The target was a DNA-binding response regulator from Enterobacteriaceae, possibly a single domain of it: MTKHDAIRISQLHQIFPEVQLTERQKDIAVMYVIGCTVEEIASEKGITTDGVMYHLNLVKRAVGSATLVGVRTTAFLRMMAILLTRES

The starting design was an 87-residue minibinder: EEELEEVTLEQLQNPEITRRLLRKIRELREKVRGSPEAEIFLRLLRAMARFFRRLAEEYGSAVYAEFAEELEEEVEEMAEEEAAAAQ

The two are predicted to dock like this:
Amino acid sequence: MTKHDAIRISQLHQIFPEVQLTERQKDIAVMYVIGCTVEEIASEKGITTDGVMYHLNLVKRAVGSATLVGVRTTAFLRMMAILLTRES
Amino acid sequence: EEELEEVTLEQLQNPEITRRLLRKIRELREKVRGSPEAEIFLRLLRAMARFFRRLAEEYGSAVYAEFAEELEEEVEEMAEEEAAAAQ
């Protein structure tokens, strides 16, 4: 386990810095952004698909987006900002 | 340190910005090579390529199109590497 490997995963959570979001909600949001289906997320996290949707709706509201598609747009723009400011 | 905290779609029309992004992406791809994180990164890269391809089509932007092509090439190369490793 190296700091660089942890930073890559940790930086994906930084896409969602909202303090009201739990670490689990940030995990769910990141999985959604990278293209995981709601069913894949539910299986990985050991919850129902309704539970995943509940969490994604909270993420959507926290980000200030009217849609889940807008969550992805916001996430990609934030990720670009992080990549441009981070030194490798 | 937070000068680029907010990146806009307009700023991504600058080819210098997308070239810098590609360099960072390639560095990350090398760092995850052969690790369990490679599949997550591949999924992210694939999603990003689709996003920029959609932007290229929507805005008719050569800059977005070139960036999407570079990302798509990275996806194809990485997917092939991951498939070989999983055999």

The site was largely helical and hydrophobic, with target Ile34, Phe76, Leu77, Met79, Met80, Leu83 and Leu84 accompanied by polar residues such as Asp5, Arg8, Arg72 and Thr73. The starting binder covered target Leu77 to Arg86 with its N-terminal loop and helices 1 and 2, while helix 3 lay across target Ile34, Thr73, Phe76 and Met80. All structures and outcomes here were computed rather than measured, and real binding may differ. Each mutant was made from, and compared with, the best design so far, called the working design.

## Mutant 1

Phe51His improved the modelled interface and was kept. In binder helix 3, phenylalanine had rested against target Thr73 and Phe76. Histidine preserved these contacts, reached target Arg72 and hydrogen-bonded to Thr73, suggesting that a polar ring suited this partly polar patch. Elsewhere, binder Leu9 met target Thr73 and binder Phe67 met target Met80, while binder Ile17 left target Leu84.

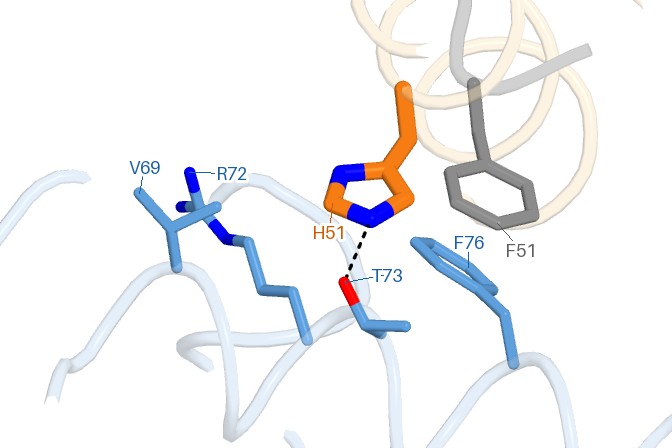
Phe51His, with the old side chain in gray, the new one in orange, and target Val69, Arg72, Thr73 and Phe76 in blue. Only one of the repeated predictions is pictured each time, with dashes for its possible hydrogen bonds; the discussion ignores those that don't recur across predictions.

## Mutant 2

Glu5Ile+Leu12Phe was computed to be unfavorable and was discarded. Binder Glu5, in the N-terminal loop, had grazed target Ala81, and Leu12 in helix 1 had contacted target Leu77 and Met80. The mutant could not be placed reliably on the target, so its contacts offered no explanation.

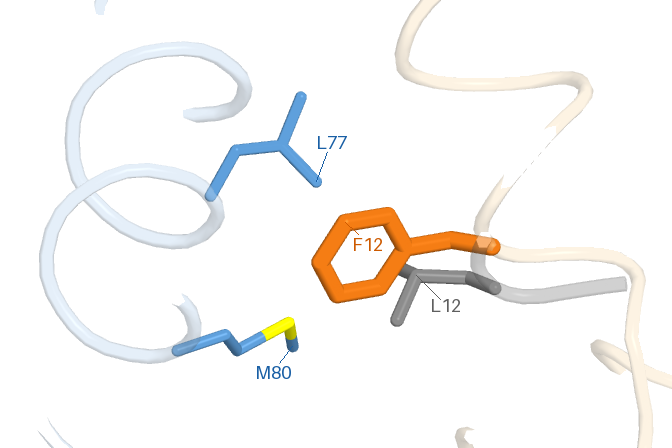
Leu12Phe with target Leu77 and Met80.

## Mutant 3

Glu2Pro+Leu21Ile was more likely to bind, by the model, and became the working design. Binder loop position 2 had no lasting target contact with either side chain. In helix 2, Ile21 retained leucine's contacts with target Met80 and Leu84 but not Leu83, and binder Leu4 gained contact with target Leu84. Proline may have stiffened the loop, or isoleucine may have fitted better, but the edits were not separated.

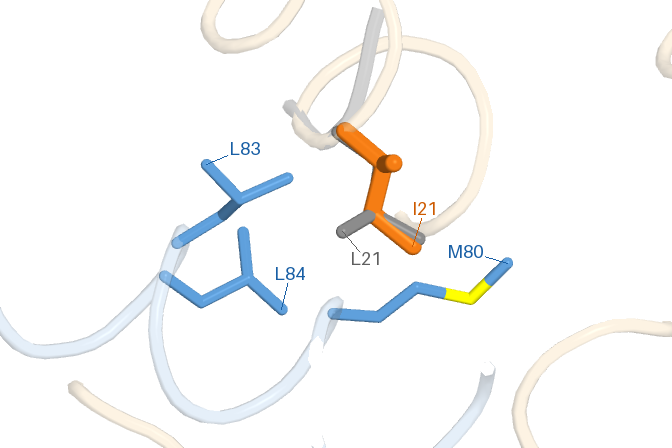
Leu21Ile with target Met80, Leu83 and Leu84.

## Mutant 4

With Glu37Asp+Phe67Val, the modelled interface deteriorated, and neither edit was kept. Shortening the acid in binder helix 3 moved its contact from target Arg8 to Ile7. In helix 4, Val67 no longer reached target Met80 as phenylalanine had, and binder Leu4 lost target Leu84. Reduced hydrophobic coverage was a plausible cause, although either edit could have contributed.

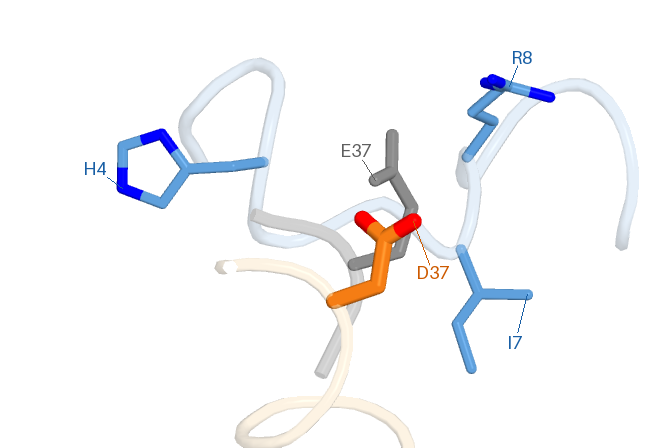
Glu37Asp with target His4, Ile7 and Arg8.

## Mutant 5

Glu37Tyr+His51Phe was computed to be strongly unfavorable and was dropped. Binder Tyr37 gave up glutamate's contact with target Arg8 and found no stable substitute. Binder Phe51 lost target Arg72 and the hydrogen bond to Thr73, undoing the gain of mutant 1. Binder Leu4, Leu9 and Leu12 also parted from target Leu84, Thr73 and Leu77, respectively.

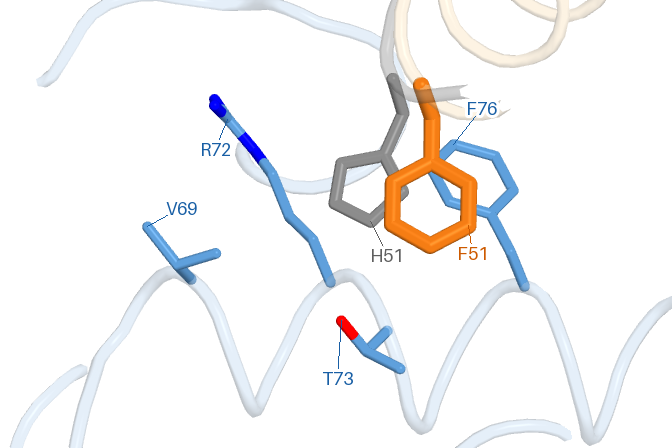
His51Phe with target Val69, Arg72, Thr73 and Phe76.

## Mutant 6

Lys24Arg+Lys31Tyr was less likely to bind, by the model, so the working design stood. In binder helix 2, Arg24 kept lysine's contacts with target Leu83 and Glu87 and added a hydrogen bond to the Leu83 backbone. Binder position 31 only brushed the target's N-terminal residues before and after, and binder Phe52 gained target Phe76. These contacts did not explain the decline.

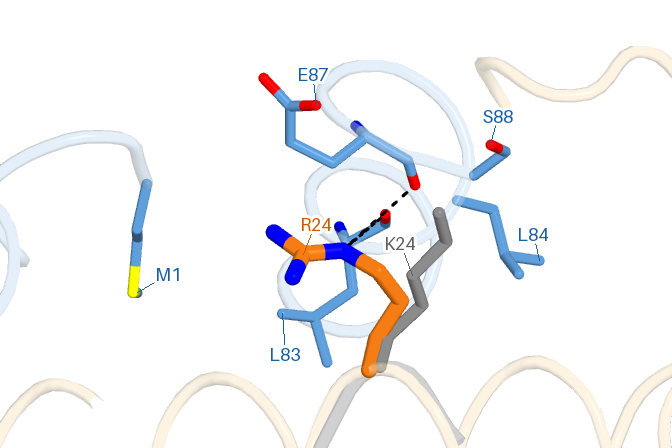
Lys24Arg with target Leu83, Leu84, Glu87 and Ser88.

## Mutant 7

Glu5Phe+Ser35Leu made the modelled interface deteriorate and was set aside. Both positions lay in binder loops. Phe5 leaned on target Thr85, whereas glutamate had skimmed Ala81, and binder position 35 exchanged a marginal contact with target His4 for one with Ala6. Binder Leu4 lost target Leu84. The new hydrophobic side chains may have been too exposed to help.

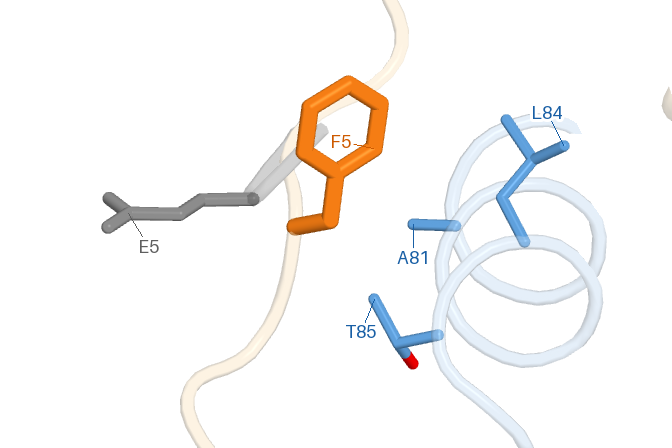
Glu5Phe with target Ala81, Leu84 and Thr85.

## Mutant 8

Ala47Ser+His51Phe was much less likely to bind, by the model, and was not retained. In binder helix 3, Ser47 kept alanine's contact with target Ile34 and added a hydrogen bond to the backbone of target Val33. Binder Phe51, however, lost target Arg72 and the bond to Thr73, while binder Leu4 and Leu12 left target Leu84 and Leu77. The new bond apparently did not offset these losses.

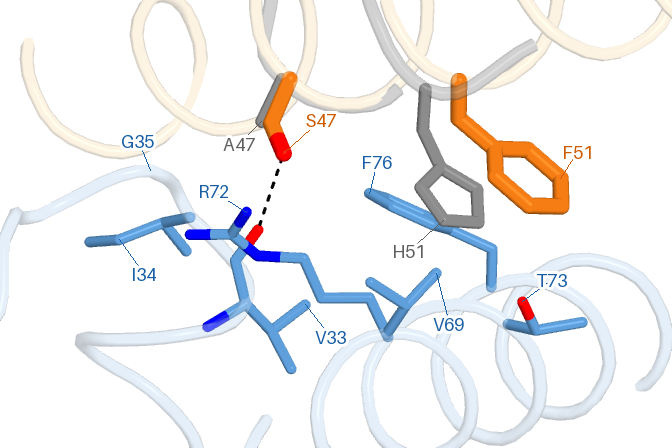
Ala47Ser+His51Phe with target Val33, Ile34, Arg72, Thr73 and Phe76.

## Mutant 9

Glu37Met left the modelled interface essentially unchanged, and the working design kept glutamate. Methionine lay against target Arg8, as glutamate had. Because an uncharged side chain served about as well, charge attraction to that arginine probably contributed little.

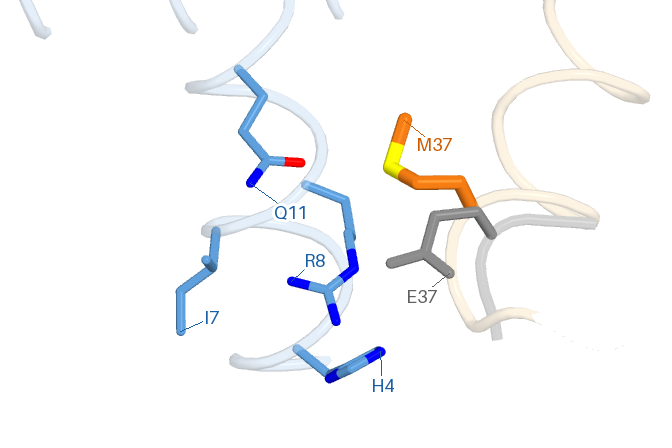
Glu37Met with target His4, Ile7, Arg8 and Gln11.

## Mutant 10

With Glu37Asp+His51Phe, the modelled interface deteriorated sharply, and the pair was discarded. Binder Asp37 touched target Ala6 and Ile7 in addition to Arg8. Binder Phe51 still met target Thr73 and Phe76 but lacked the Arg72 contact and the hydrogen bond. Given mutant 1, the missing histidine was a likely contributor.

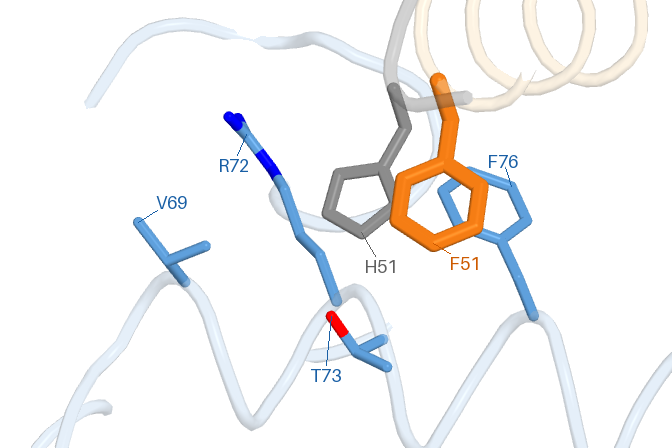
His51Phe shown with target Val69, Arg72, Thr73 and Phe76.

## Mutant 11

Arg20Leu+Leu28Tyr was computed to be favorable, and both helix 2 edits were carried forward. Binder Leu20 stayed on target Leu84, giving it a nonpolar partner in place of a charged one. Binder Tyr28 contacted target Leu83 and Arg86, whereas leucine had contacted Ile7. Binder Val7 and Lys24 gained target Leu77 and Leu84, respectively, although binder Lys31 came near the similarly charged target Arg86. Better coverage of the target's leucines may explain the gain, which could not be assigned to either edit.

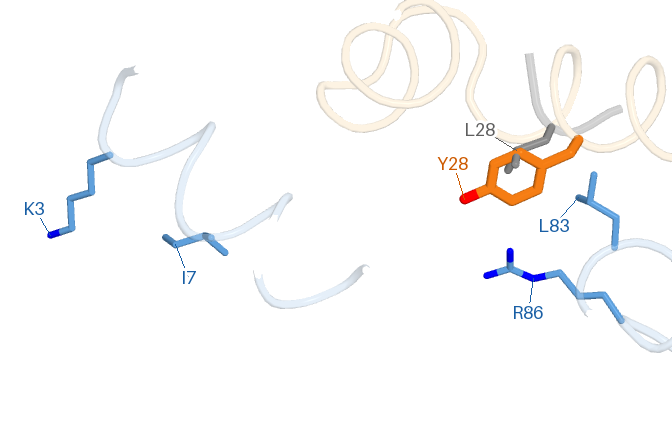
Leu28Tyr with target Lys3, Ile7, Leu83 and Arg86.

## Mutant 12

Glu1Ser+Ala47Ser improved the modelled interface and entered the working design. At the binder's N-terminus, Ser1 lightly touched target Leu84 and Thr85, where glutamate had made no persistent contact. Binder Ser47 remained against target Ile34 and Phe76 and again hydrogen-bonded to the Val33 backbone, this time with binder His51 present. Binder Tyr28 lost target Arg86. A small hydroxyl that adds a bond without disturbing packing could explain the gain, though Ser1 may have shared in it.

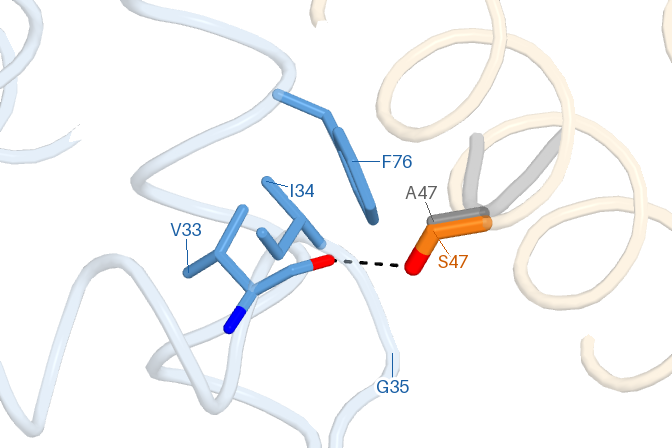
Ala47Ser with target Val33, Ile34, Gly35 and Phe76.

## Mutant 13

Glu27Lys+His51Phe was computed to be highly unfavorable and was rejected. Neither side chain at position 27, in binder helix 2, engaged the target consistently. Binder His51 had by now contacted target Val69, Arg72, Thr73 and Phe76, hydrogen-bonding to both the side chain and backbone of Thr73. Phenylalanine, whose ring lacks polar atoms, kept only the packing with Thr73 and Phe76, the likelier source of the decline. Binder Lys24 also lost target Leu84.

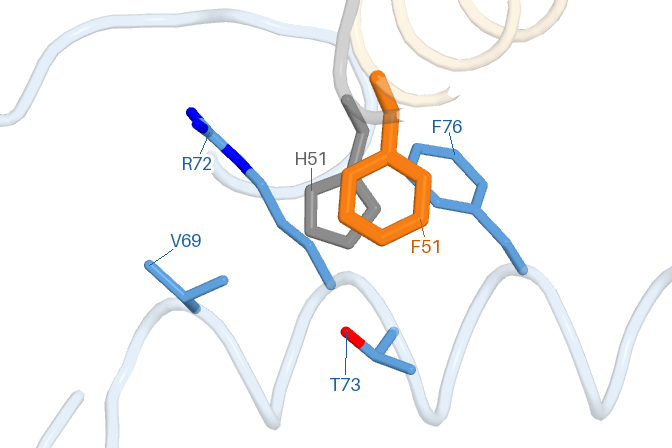
His51Phe alongside target Val69, Arg72, Thr73 and Phe76.

## Mutant 14

Ile21Met+Phe52Leu was far less likely to bind, by the model, and was not kept. Binder Met21 touched target Met80 and Leu84, as isoleucine had, but position 52 in helix 3 switched from target Met80 to Phe76. Binder Leu12 also moved to target Phe76, abandoning Leu77 and Met80. Binder Lys24 left target Leu84 and hydrogen-bonded to the backbone of target Arg86, a residue that binder Tyr28 touched again. Thinner packing around target Met80 may have outweighed the additions.

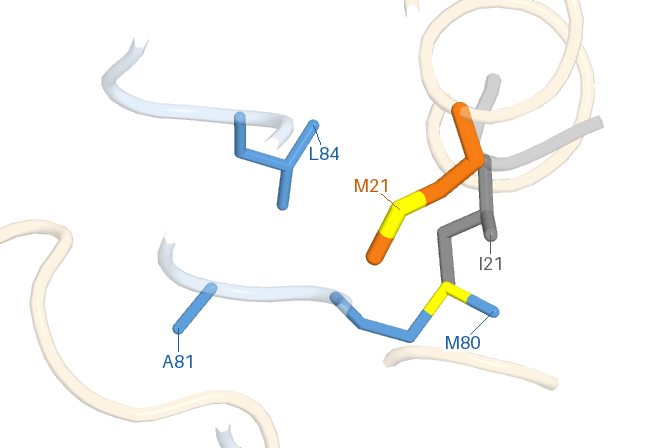
Ile21Met with target Met80, Ala81 and Leu84.

## Mutant 15

Arg43Gln alone caused a large deterioration of the modelled interface, so arginine stayed. In binder helix 3, Arg43 had lain against target Met1 and formed a salt bridge with target Asp5. The shorter, neutral glutamine did neither and merely grazed target Ile34. This position therefore appeared to need positive charge, reach or both.

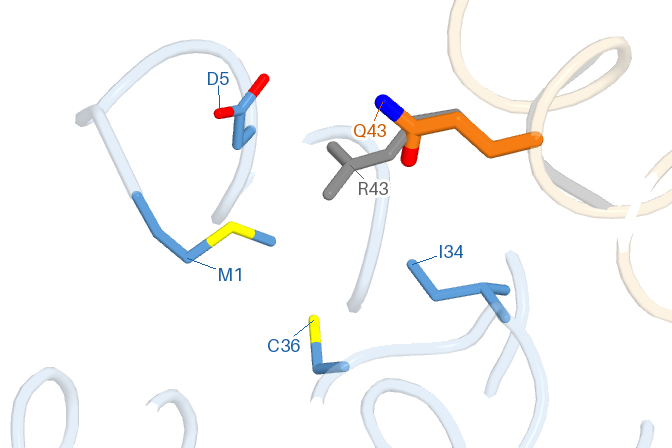
Arg43Gln with target Met1, Asp5, Ile34 and Cys36.

## Mutant 16

Leu20Arg+His51Phe, which restored two starting residues, was computed to be strongly unfavorable and was dropped. Binder Arg20 still touched target Leu84, but binder Phe51 lost target Val69, Arg72 and the hydrogen bonding to Thr73. Binder Leu12 and Lys24 left target Leu77 and Leu84, while binder Arg43 gained target Ile34. The result matched the other His51Phe mutants, leaving the share of Arg20 uncertain.

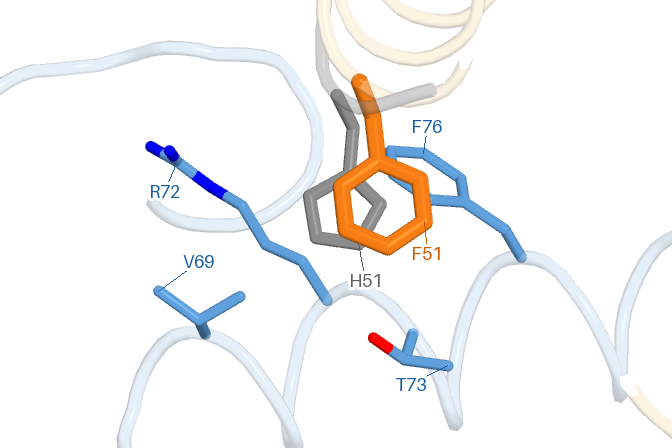
His51Phe and target Val69, Arg72, Thr73 and Phe76.

## Mutant 17

With Leu9Phe+Leu20Glu, the modelled interface deteriorated greatly, and the working design stood. In binder helix 1, Phe9 kept target Thr73 but lost Leu77. Binder Glu20 remained against target Leu84, placing an acid beside a nonpolar side chain. Binder Leu12 and Lys24 lost target Met80 and Leu84, although binder Glu27 gained a hydrogen bond to target Ser88. Either edit may have disrupted the hydrophobic fit.

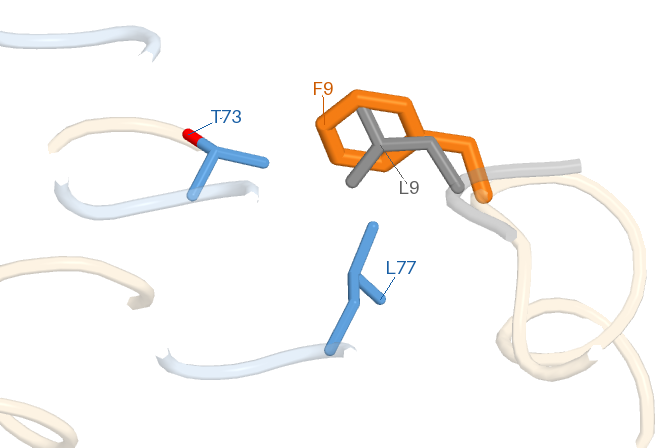
Leu9Phe with target Thr73 and Leu77.

## The final design and the target's preferences

The best design was mutant 12, which carried Glu1Ser+Glu2Pro+Arg20Leu+Leu21Ile+Leu28Tyr+Ala47Ser+Phe51His. By the model, it was far more likely to bind than the starting design, and its interface was predicted with confidence.

Its sequence was: SPELEEVTLEQLQNPEITRLILRKIREYREKVRGSPEAEIFLRLLRSMARHFRRLAEEYGSAVYAEFAEELEEEVEEMAEEEAAAAQ

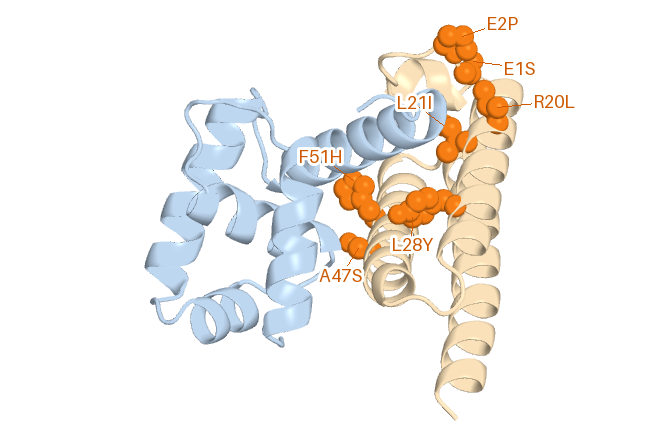
The final complex, with the target in pale blue, the binder in pale orange and the side chains that differ from the start as orange spheres.

The predictions favored broad hydrophobic coverage of the target helix from Phe76 to Leu84. Binder Val7, Leu12, Ile21, Met48, Phe52 and Phe67 surrounded target Met80, binder Leu9 covered target Leu77, and binder Leu44 spanned target Ile34, Phe76 and Met79. Binder Leu4, Leu20, Lys24 and Tyr28 covered target Leu83 and Leu84.

Around this core, the predictions favored specific polar partners on binder helix 3. The best supported, each by a single edit, were histidine at 51, a ring able to hydrogen-bond to target Thr73, and arginine at 43, a long cation opposite target Asp5. Serine at 47, bonding to the target Val33 backbone, was favored only within a pair of edits, and binder position 37 accepted glutamate or methionine.

The clearest binder choices to avoid were phenylalanine at 51 and glutamine at 43. With less certainty, because the edits came in pairs, the predictions also disfavored phenylalanine at 9 or 12, smaller side chains at 52 or 67, an acid at 20, and added hydrophobic bulk at peripheral positions 5, 31 and 35.